The target was the P2 subunit of phenol 2-monooxygenase from Pseudomonas, possibly represented here by just one domain. The site was a largely hydrophobic surface where a short helical stretch ran into neighbouring beta strands, and the binder was a 117-residue nanobody (VHH).

Target sequence: MSLVFIVLQDNDNARYLVEGIVEDNPQAKVLHQPALIRIEAENRLEIRRDTMEEKFGRTWDVQEMLVDVITIGGNVDEDEERFVLEWKN

Starting nanobody: QVQLQESGGGLVQPGGSLRLSCAASGSGVNIRSAGWYRQAPGKQREPVAISLNENYPLYAEPVKGRFTISRDNAQNKVYLQMNSLKPEDTAVYYCWLFNGSTEEISWGQGTQVTVSS

Folding the sequences together gives this model.
Amino acid sequence: MSLVFIVLQDNDNARYLVEGIVEDNPQAKVLHQPALIRIEAENRLEIRRDTMEEKFGRTWDVQEMLVDVITIGGNVDEDEERFVLEWKN
Amino acid sequence: QVQLQESGGGLVQPGGSLRLSCAASGSGVNIRSAGWYRQAPGKQREPVAISLNENYPLYAEPVKGRFTISRDNAQNKVYLQMNSLKPEDTAVYYCWLFNGSTEEISWGQGTQVTVSS
């Protein structure tokens, strides 16, 4: 099975994203690089709206990831509650 | 290494349109994701649009519905179609590319867009 991943710019807003992603994906690995943060997991990463609203302390929408995201690995499956990366056959 | 060259900027009236182009050249070009940032005088650089992969674009709220990001991987180009331009869109626009093979980011030198009557 292949790794899914998300790569973020290393800025203040991204740290909230990292905290929320790790909480909902406890098997994920976080790799820090100069100016970048890579989060990877086997098969599936799930980014949940309710967790992010808790971390940011306000309403949050998946489109707000634009501020920080560089790239993703995986097919996107999203709805109002979550943004999911996974590889599908 | 990958080099990026923007074009298509200029002066345009409010309500007008411009199409920015970003050409990637060099060895090992492999567009994983690409996007556009902009920076107005005295302001922080802000994201405008990103193509996370071929099938998933994201847009900043101020440009949603007016700007469209696209790309031509065969020609190693990324585009930003800007419609219904407003004075607040005035900025230097920078393209960037994340190389899927090297996992490195390349940045262009920027192109000026000025929206004024």

None of these nanobodies was made or assayed, so all structures and binding effects are predictions. Numbering runs sequentially along each chain and follows no antibody scheme.

In the starting model, the nanobody's CDR1 and CDR3 lay against the target strand carrying Ile70, Thr71 and Ile72. CDR2 stretched from the target's helical Gln63 and Leu66 across to Val76, Glu78 and Phe83. Each trial edited the best nanobody so far, called the template.

## Trial 1: p.Ser33Thr

With p.Ser33Thr in CDR1, the modelled interaction got stronger, and the edit entered the template. Serine had hydrogen bonded to the backbone of target Ile70 and rested against Thr71. Threonine bonded to Thr71 instead and packed against both residues. Its extra methyl group probably improved the fit while keeping a hydroxyl available, although the nanobody's Arg32 and Leu52 lost hydrogen bonds to this strand.

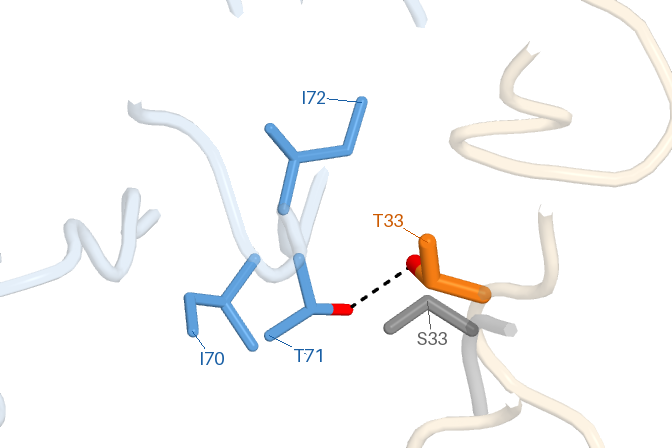
The p.Ser33Thr edit, with the old side chain in gray, the new one in orange and target Ile70, Thr71 and Ile72 in blue. Here and below, any dashes link polar atoms that lie close in one sampled model; the discussion ignores those that don't recur across predictions.

## Trial 2: p.Ile50Lys/p.Asn53Thr

The CDR2 pair p.Ile50Lys/p.Asn53Thr was expected to give a stronger binder, and both edits were kept. Ile50 had simply leaned on target Leu66. Lysine preserved that contact and added hydrogen bonds to the backbone of Leu66 and Val69, plausibly because its long chain could deliver an amine to their carbonyls. Position 53 traded a hydrogen bond to the target's Gly74 backbone for packing against Ile72, while nanobody Thr33 came off Ile70. Neither edit could be credited separately.

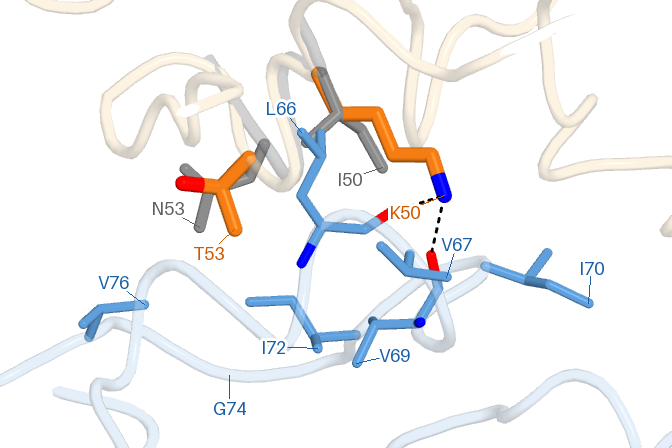
The p.Ile50Lys/p.Asn53Thr edits with target residues including Leu66, Val69, Ile72 and Gly74.

## Trial 3: p.Ile105Thr

In CDR3, p.Ile105Thr left the modelled interaction essentially unchanged, so the template stood. Both side chains only grazed target Ile70, which suggested that a smaller, more polar residue had little contact to lose.

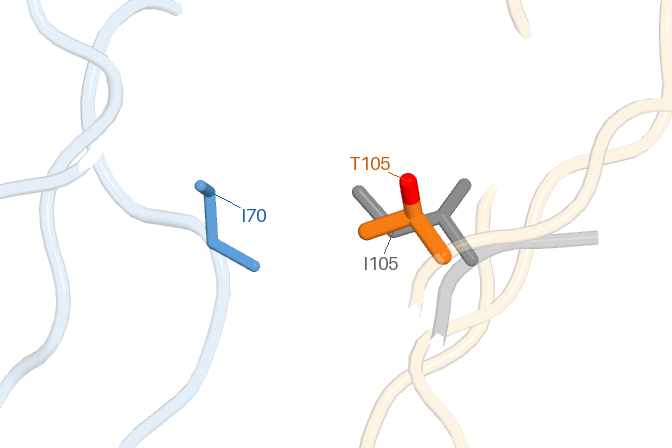
The p.Ile105Thr edit beside target Ile70.

## Trial 4: p.Phe98His

The p.Phe98His variant was expected to bind about as well as the template and was not adopted. This CDR3 phenylalanine had covered target Ile70 and Thr71, whereas histidine kept only Thr71. A smaller, more polar ring apparently sufficed.

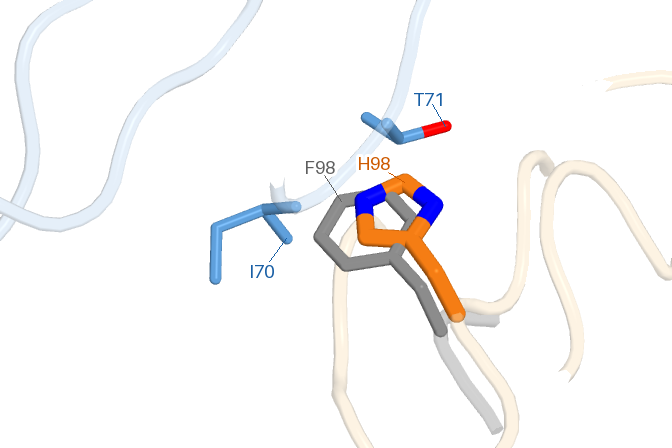
The p.Phe98His edit near target Ile70 and Thr71.

## Trial 5: p.Thr33Leu

After p.Thr33Leu, the modelled interaction got much weaker, and the edit was discarded. Threonine had both hydrogen bonded to and packed against target Thr71, but the leucine variant yielded no reliable binding pose. Added bulk and the missing hydroxyl were plausible causes, though there were no trustworthy contacts to check.

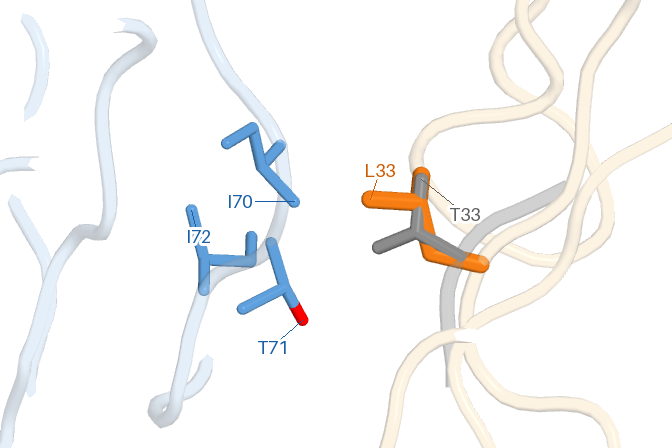
The p.Thr33Leu edit with target Ile70, Thr71 and Ile72.

## Trial 6: p.Thr33Ile/p.Phe98Ile

Combining p.Thr33Ile/p.Phe98Ile gave what was expected to be a far weaker binder, and neither edit was kept. Both original residues had touched target Thr71, with Phe98 also reaching Ile70. The variant could not be placed on the target with confidence. It had lost a hydroxyl and an aromatic ring together, so the blame could not be assigned to either.

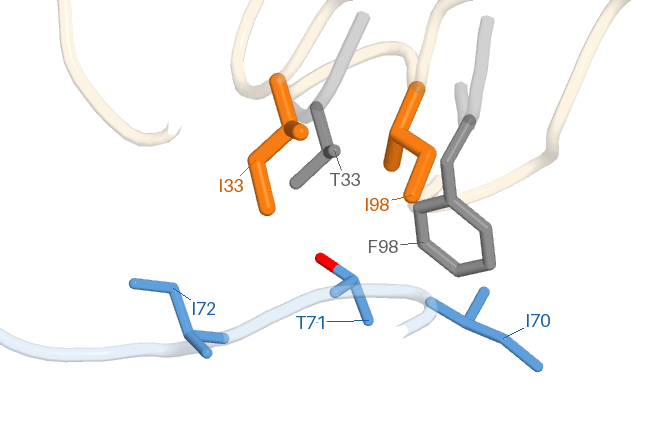
The p.Thr33Ile/p.Phe98Ile edits alongside target Ile70, Thr71 and Ile72.

## Trial 7: p.Ile105Met

The p.Ile105Met edit made no real difference to the modelled interaction, and the template kept isoleucine. The longer methionine turned a glancing touch on target Ile70 into proper packing. As with threonine, the result suggested that little depended on this CDR3 side chain.

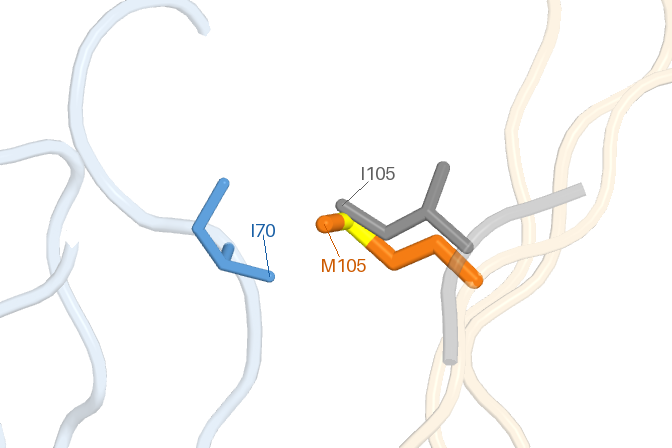
The p.Ile105Met edit next to target Ile70.

## Trial 8: p.Thr33Ser

Reverting with p.Thr33Ser made the modelled interaction weaker, so threonine stayed. Serine retained both the hydrogen bond and the packing with target Thr71, leaving no obvious lost contact to blame. Threonine's methyl group may have filled the space better or held the hydroxyl steadier, consistent with trial 1.

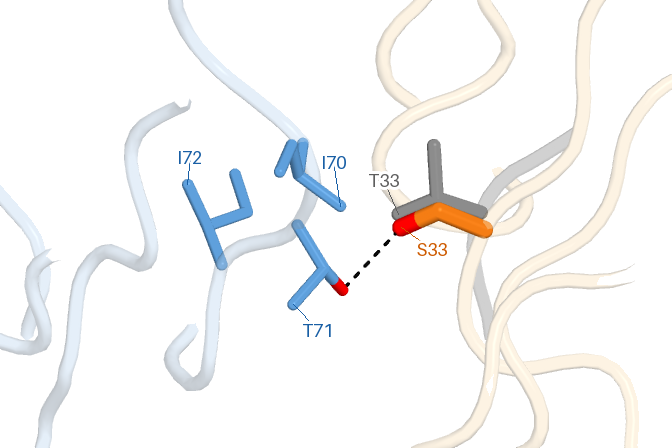
The p.Thr33Ser edit with target Ile70, Thr71 and Ile72.

## Trial 9: p.Arg32Ile

A nanobody carrying p.Arg32Ile in CDR1 was expected to be a much weaker binder and was set aside. Arginine had lain against target Phe5 and Thr71, while isoleucine only brushed Thr71 and Ile72. Farther away, nanobody Pro47 lost target Leu66 and Val67, and Lys50 stopped packing on Leu66. New contacts from Leu52 to target Thr71 and from Tyr56 to Leu66 did not compensate. The branched side chain may have disturbed how the whole nanobody sat.

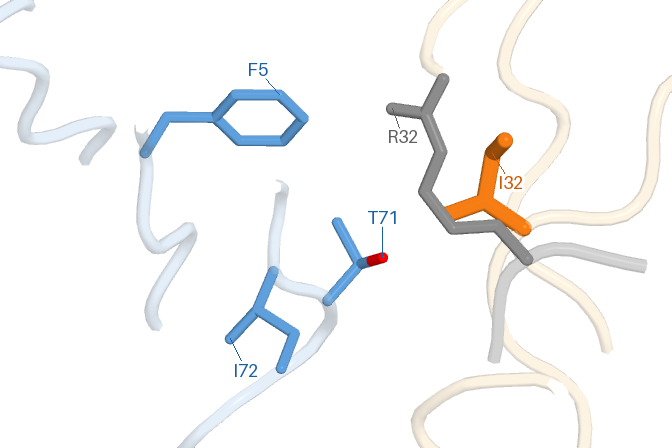
The p.Arg32Ile edit near target Phe5, Thr71 and Ile72.

## Trial 10: p.Tyr59Leu

The modelled interaction held steady with p.Tyr59Leu, which was not carried forward. This CDR2 position hydrogen bonded to target Gln63 through its own backbone both before and after, probably explaining why the ring was dispensable.

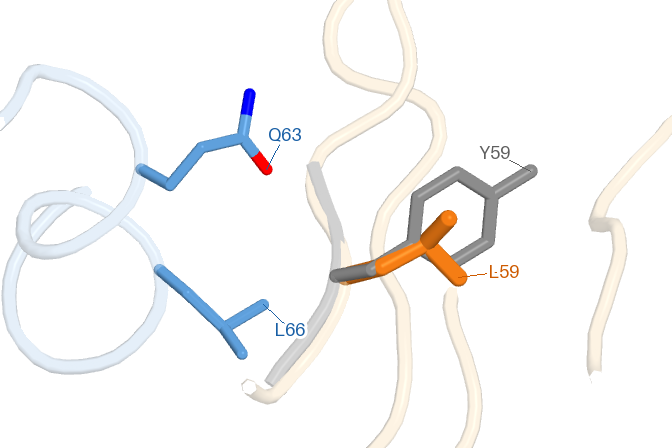
The p.Tyr59Leu edit with target Gln63 and Leu66.

## Trial 11: p.Tyr56Lys

With p.Tyr56Lys in CDR2, the modelled interaction became far weaker, and the template was retained. Tyrosine had packed against target Val76, Glu78 and Phe83 and hydrogen bonded to Glu78. Lysine still touched Val76 and Phe83 and formed a salt bridge with Glu78. Pairing charges was apparently a poor substitute for a broad, rigid ring on this partly hydrophobic patch.

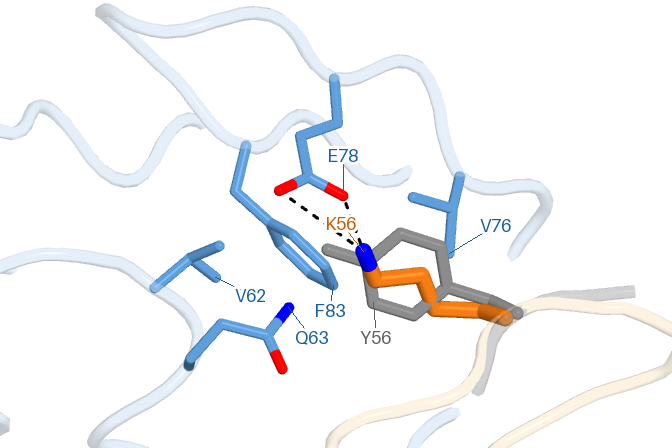
The p.Tyr56Lys edit among target residues including Val76, Glu78 and Phe83.

## Trial 12: p.Pro57Ser

The p.Pro57Ser variant was expected to be a stronger binder and became the template. Proline and serine each made only marginal contact with target Gln63, so the contacts did not explain the gain. Removing proline's backbone constraint might have let CDR2 settle more comfortably.

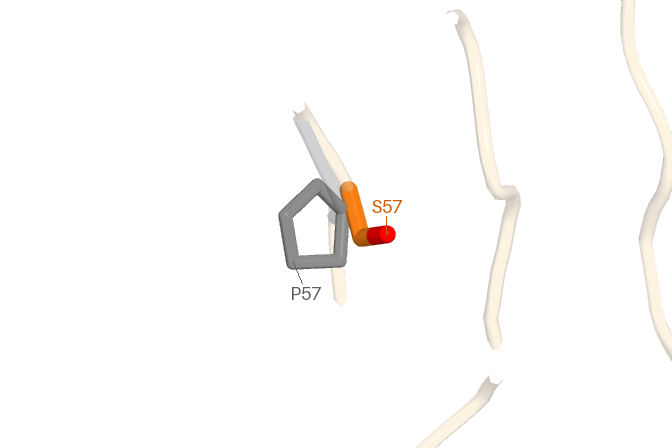
The p.Pro57Ser edit, with no target residue close enough to be drawn.

## Trial 13: p.Leu52Ile

Introducing p.Leu52Ile in CDR2 made the modelled interaction much weaker, and leucine was kept. Leucine had nestled against target Val69 and Ile72. Isoleucine held both and added Thr71, while nanobody Arg32 and Thr33 gained hydrogen bonds to the same strand. These contacts did not account for the loss, though branching closer to the backbone may have strained the fit.

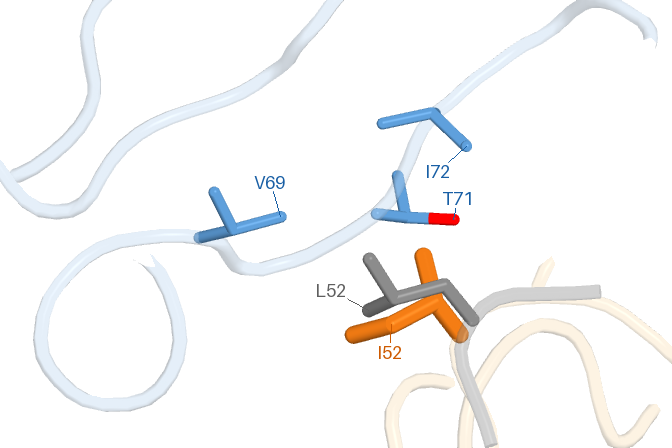
The p.Leu52Ile edit against target Val69, Thr71 and Ile72.

## Trial 14: p.Thr33His

The p.Thr33His edit was expected to produce a far weaker binder and was dropped. Histidine maintained the hydrogen bond and packing with target Thr71 and also bonded to the Ile72 backbone. However, nanobody Arg32, Thr53 and Leu58 lost their packing against target Thr71, Ile72 and Met65, respectively. The ring probably took up too much room, as leucine may have done.

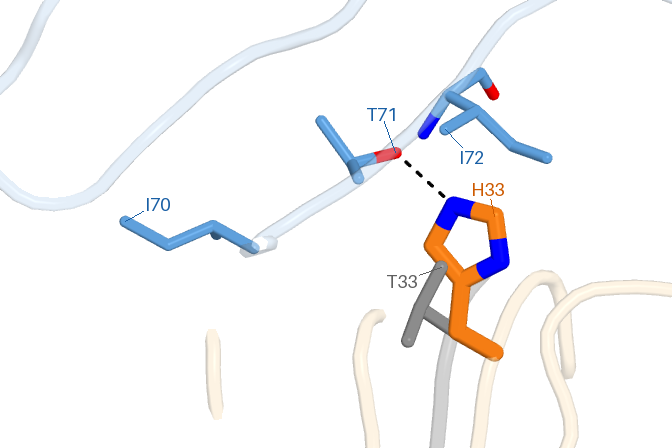
The p.Thr33His edit beside target Ile70, Thr71 and Ile72.

## Trial 15: p.Lys50Phe/p.Phe98His

Under p.Lys50Phe/p.Phe98His, the modelled interaction got much weaker, and the template did not change. No dependable pose emerged to replace the contacts of Lys50 with target Leu66 and Val69 or of Phe98 with Ile70 and Thr71. Since p.Phe98His alone had been neutral on an earlier template, suspicion fell on position 50, where phenylalanine had no side-chain hydrogen bond to offer.

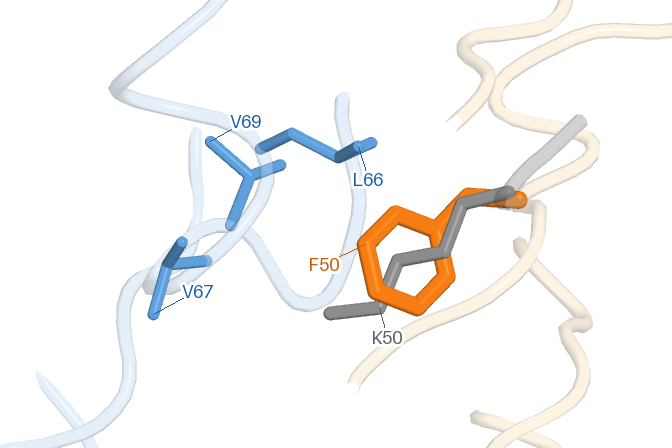
The p.Lys50Phe edit of this pair, with target Leu66, Val67 and Val69.

## Trial 16: p.Tyr56Pro

The nanobody with p.Tyr56Pro was expected to be a much weaker binder and went no further. Proline made no lasting contact where tyrosine had engaged target Val76, Glu78 and Phe83, and the pose shifted. Nanobody Arg32, Lys50 and Glu54 found new hydrogen bonds, but Thr33 stopped packing on target Thr71, as did Pro47 and Lys50 on Leu66. This suggested that tyrosine anchored the pose, although proline could also have distorted the loop.

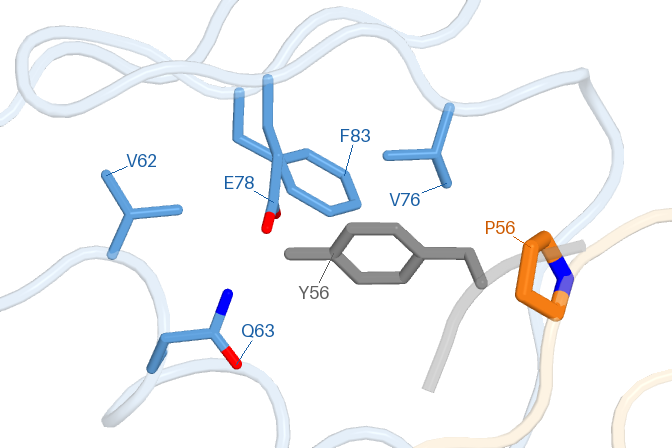
The p.Tyr56Pro edit with target residues including Val76, Glu78 and Phe83.

## Trial 17: p.Lys50Met/p.Tyr56Ile

Together, p.Lys50Met/p.Tyr56Ile left the modelled interaction far weaker, and both were rejected. Methionine packed against target Leu66 and Val69 without lysine's hydrogen bonds, while isoleucine kept Val76 but lost Glu78 and Phe83. Nanobody Leu52 exchanged target Val69 for Thr71, and framework Tyr37 gained a hydrogen bond to target Gln9. Hydrophobic contact alone seemed insufficient, but the two effects could not be separated.

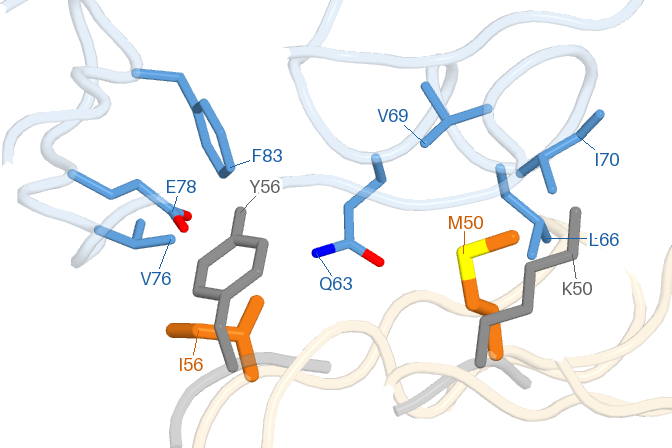
The p.Lys50Met/p.Tyr56Ile edits with target residues including Leu66, Val69, Val76, Glu78 and Phe83.

## Trial 18: p.Arg32Ala

With p.Arg32Ala, the nanobody was expected to bind much as before, and the template kept arginine. Packing against target Thr71 dwindled to a light touch, while nanobody Thr33 picked up Ile70. Arginine therefore seemed dispensable, implying that the trouble in trial 9 came more from isoleucine's shape than from the lost charge.

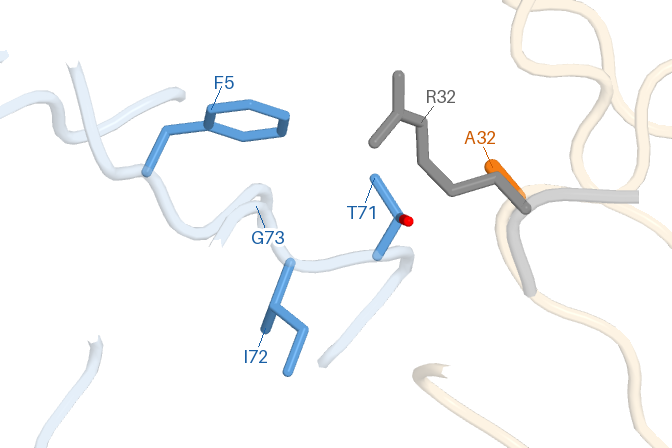
The p.Arg32Ala edit near target Phe5, Thr71, Ile72 and Gly73.

## Trial 19: p.Lys50Phe

On its own, p.Lys50Phe made the modelled interaction much weaker and was not kept. Phenylalanine still packed against target Leu66, but the hydrogen bonds to the Leu66 and Val69 backbone disappeared, and nanobody Pro47 lost Val67. This edit could thus have accounted for trial 15, and it suggested that the spot suited a slender side chain with a polar tip.

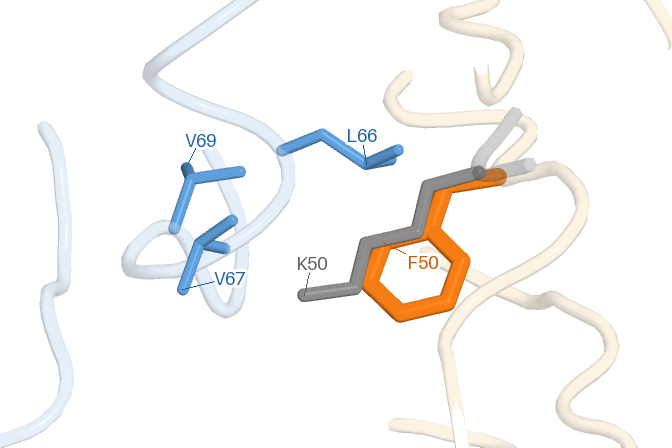
The p.Lys50Phe edit beside target Leu66, Val67 and Val69.

## The overall best design

The best design was the template from trial 12, carrying p.Ser33Thr/p.Ile50Lys/p.Asn53Thr/p.Pro57Ser. It was expected to be a far stronger binder than the starting nanobody, and its interface was predicted with confidence.

Final nanobody: QVQLQESGGGLVQPGGSLRLSCAASGSGVNIRTAGWYRQAPGKQREPVAKSLTENYSLYAEPVKGRFTISRDNAQNKVYLQMNSLKPEDTAVYYCWLFNGSTEEISWGQGTQVTVSS

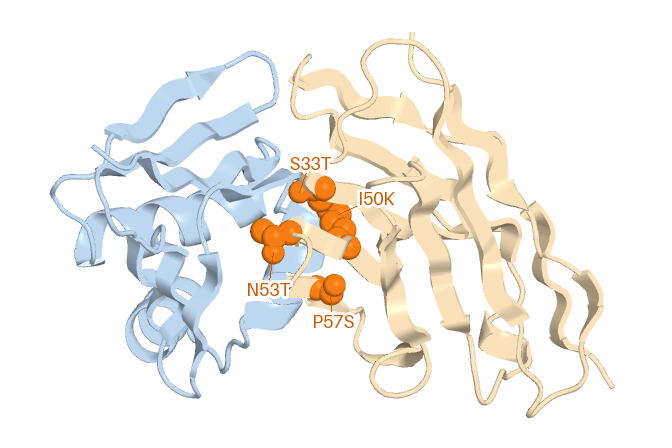
The final complex, with the target in pale blue, the nanobody in pale orange and side chains that differ from the start as orange spheres.

## What the target wanted

The predictions favored a close fit at nanobody positions 33, 50, 52 and 56. Position 33 did best with threonine, small and able to hydrogen bond to target Thr71. Position 50 favored lysine, reaching the backbone of target Leu66 and Val69. Position 52 preferred leucine to isoleucine against target Val69 and Ile72. Position 56 favored tyrosine, with its ring on target Val76 and Phe83 and a hydrogen bond to Glu78.

Serine was preferred to proline at 57 for unclear reasons, and Thr53 was never assessed alone. Nanobody Pro47, Leu58 and Trp96 supplied further packing but were not varied. Positions 59 and 105 tolerated the replacements tried, as did 32 with alanine and 98 with histidine alone.

The models argued against larger residues at 33, isoleucine at 32 or 52, a purely hydrophobic residue in place of Lys50, and giving up the ring at 56. An added hydrogen bond or salt bridge did not by itself predict a stronger binder.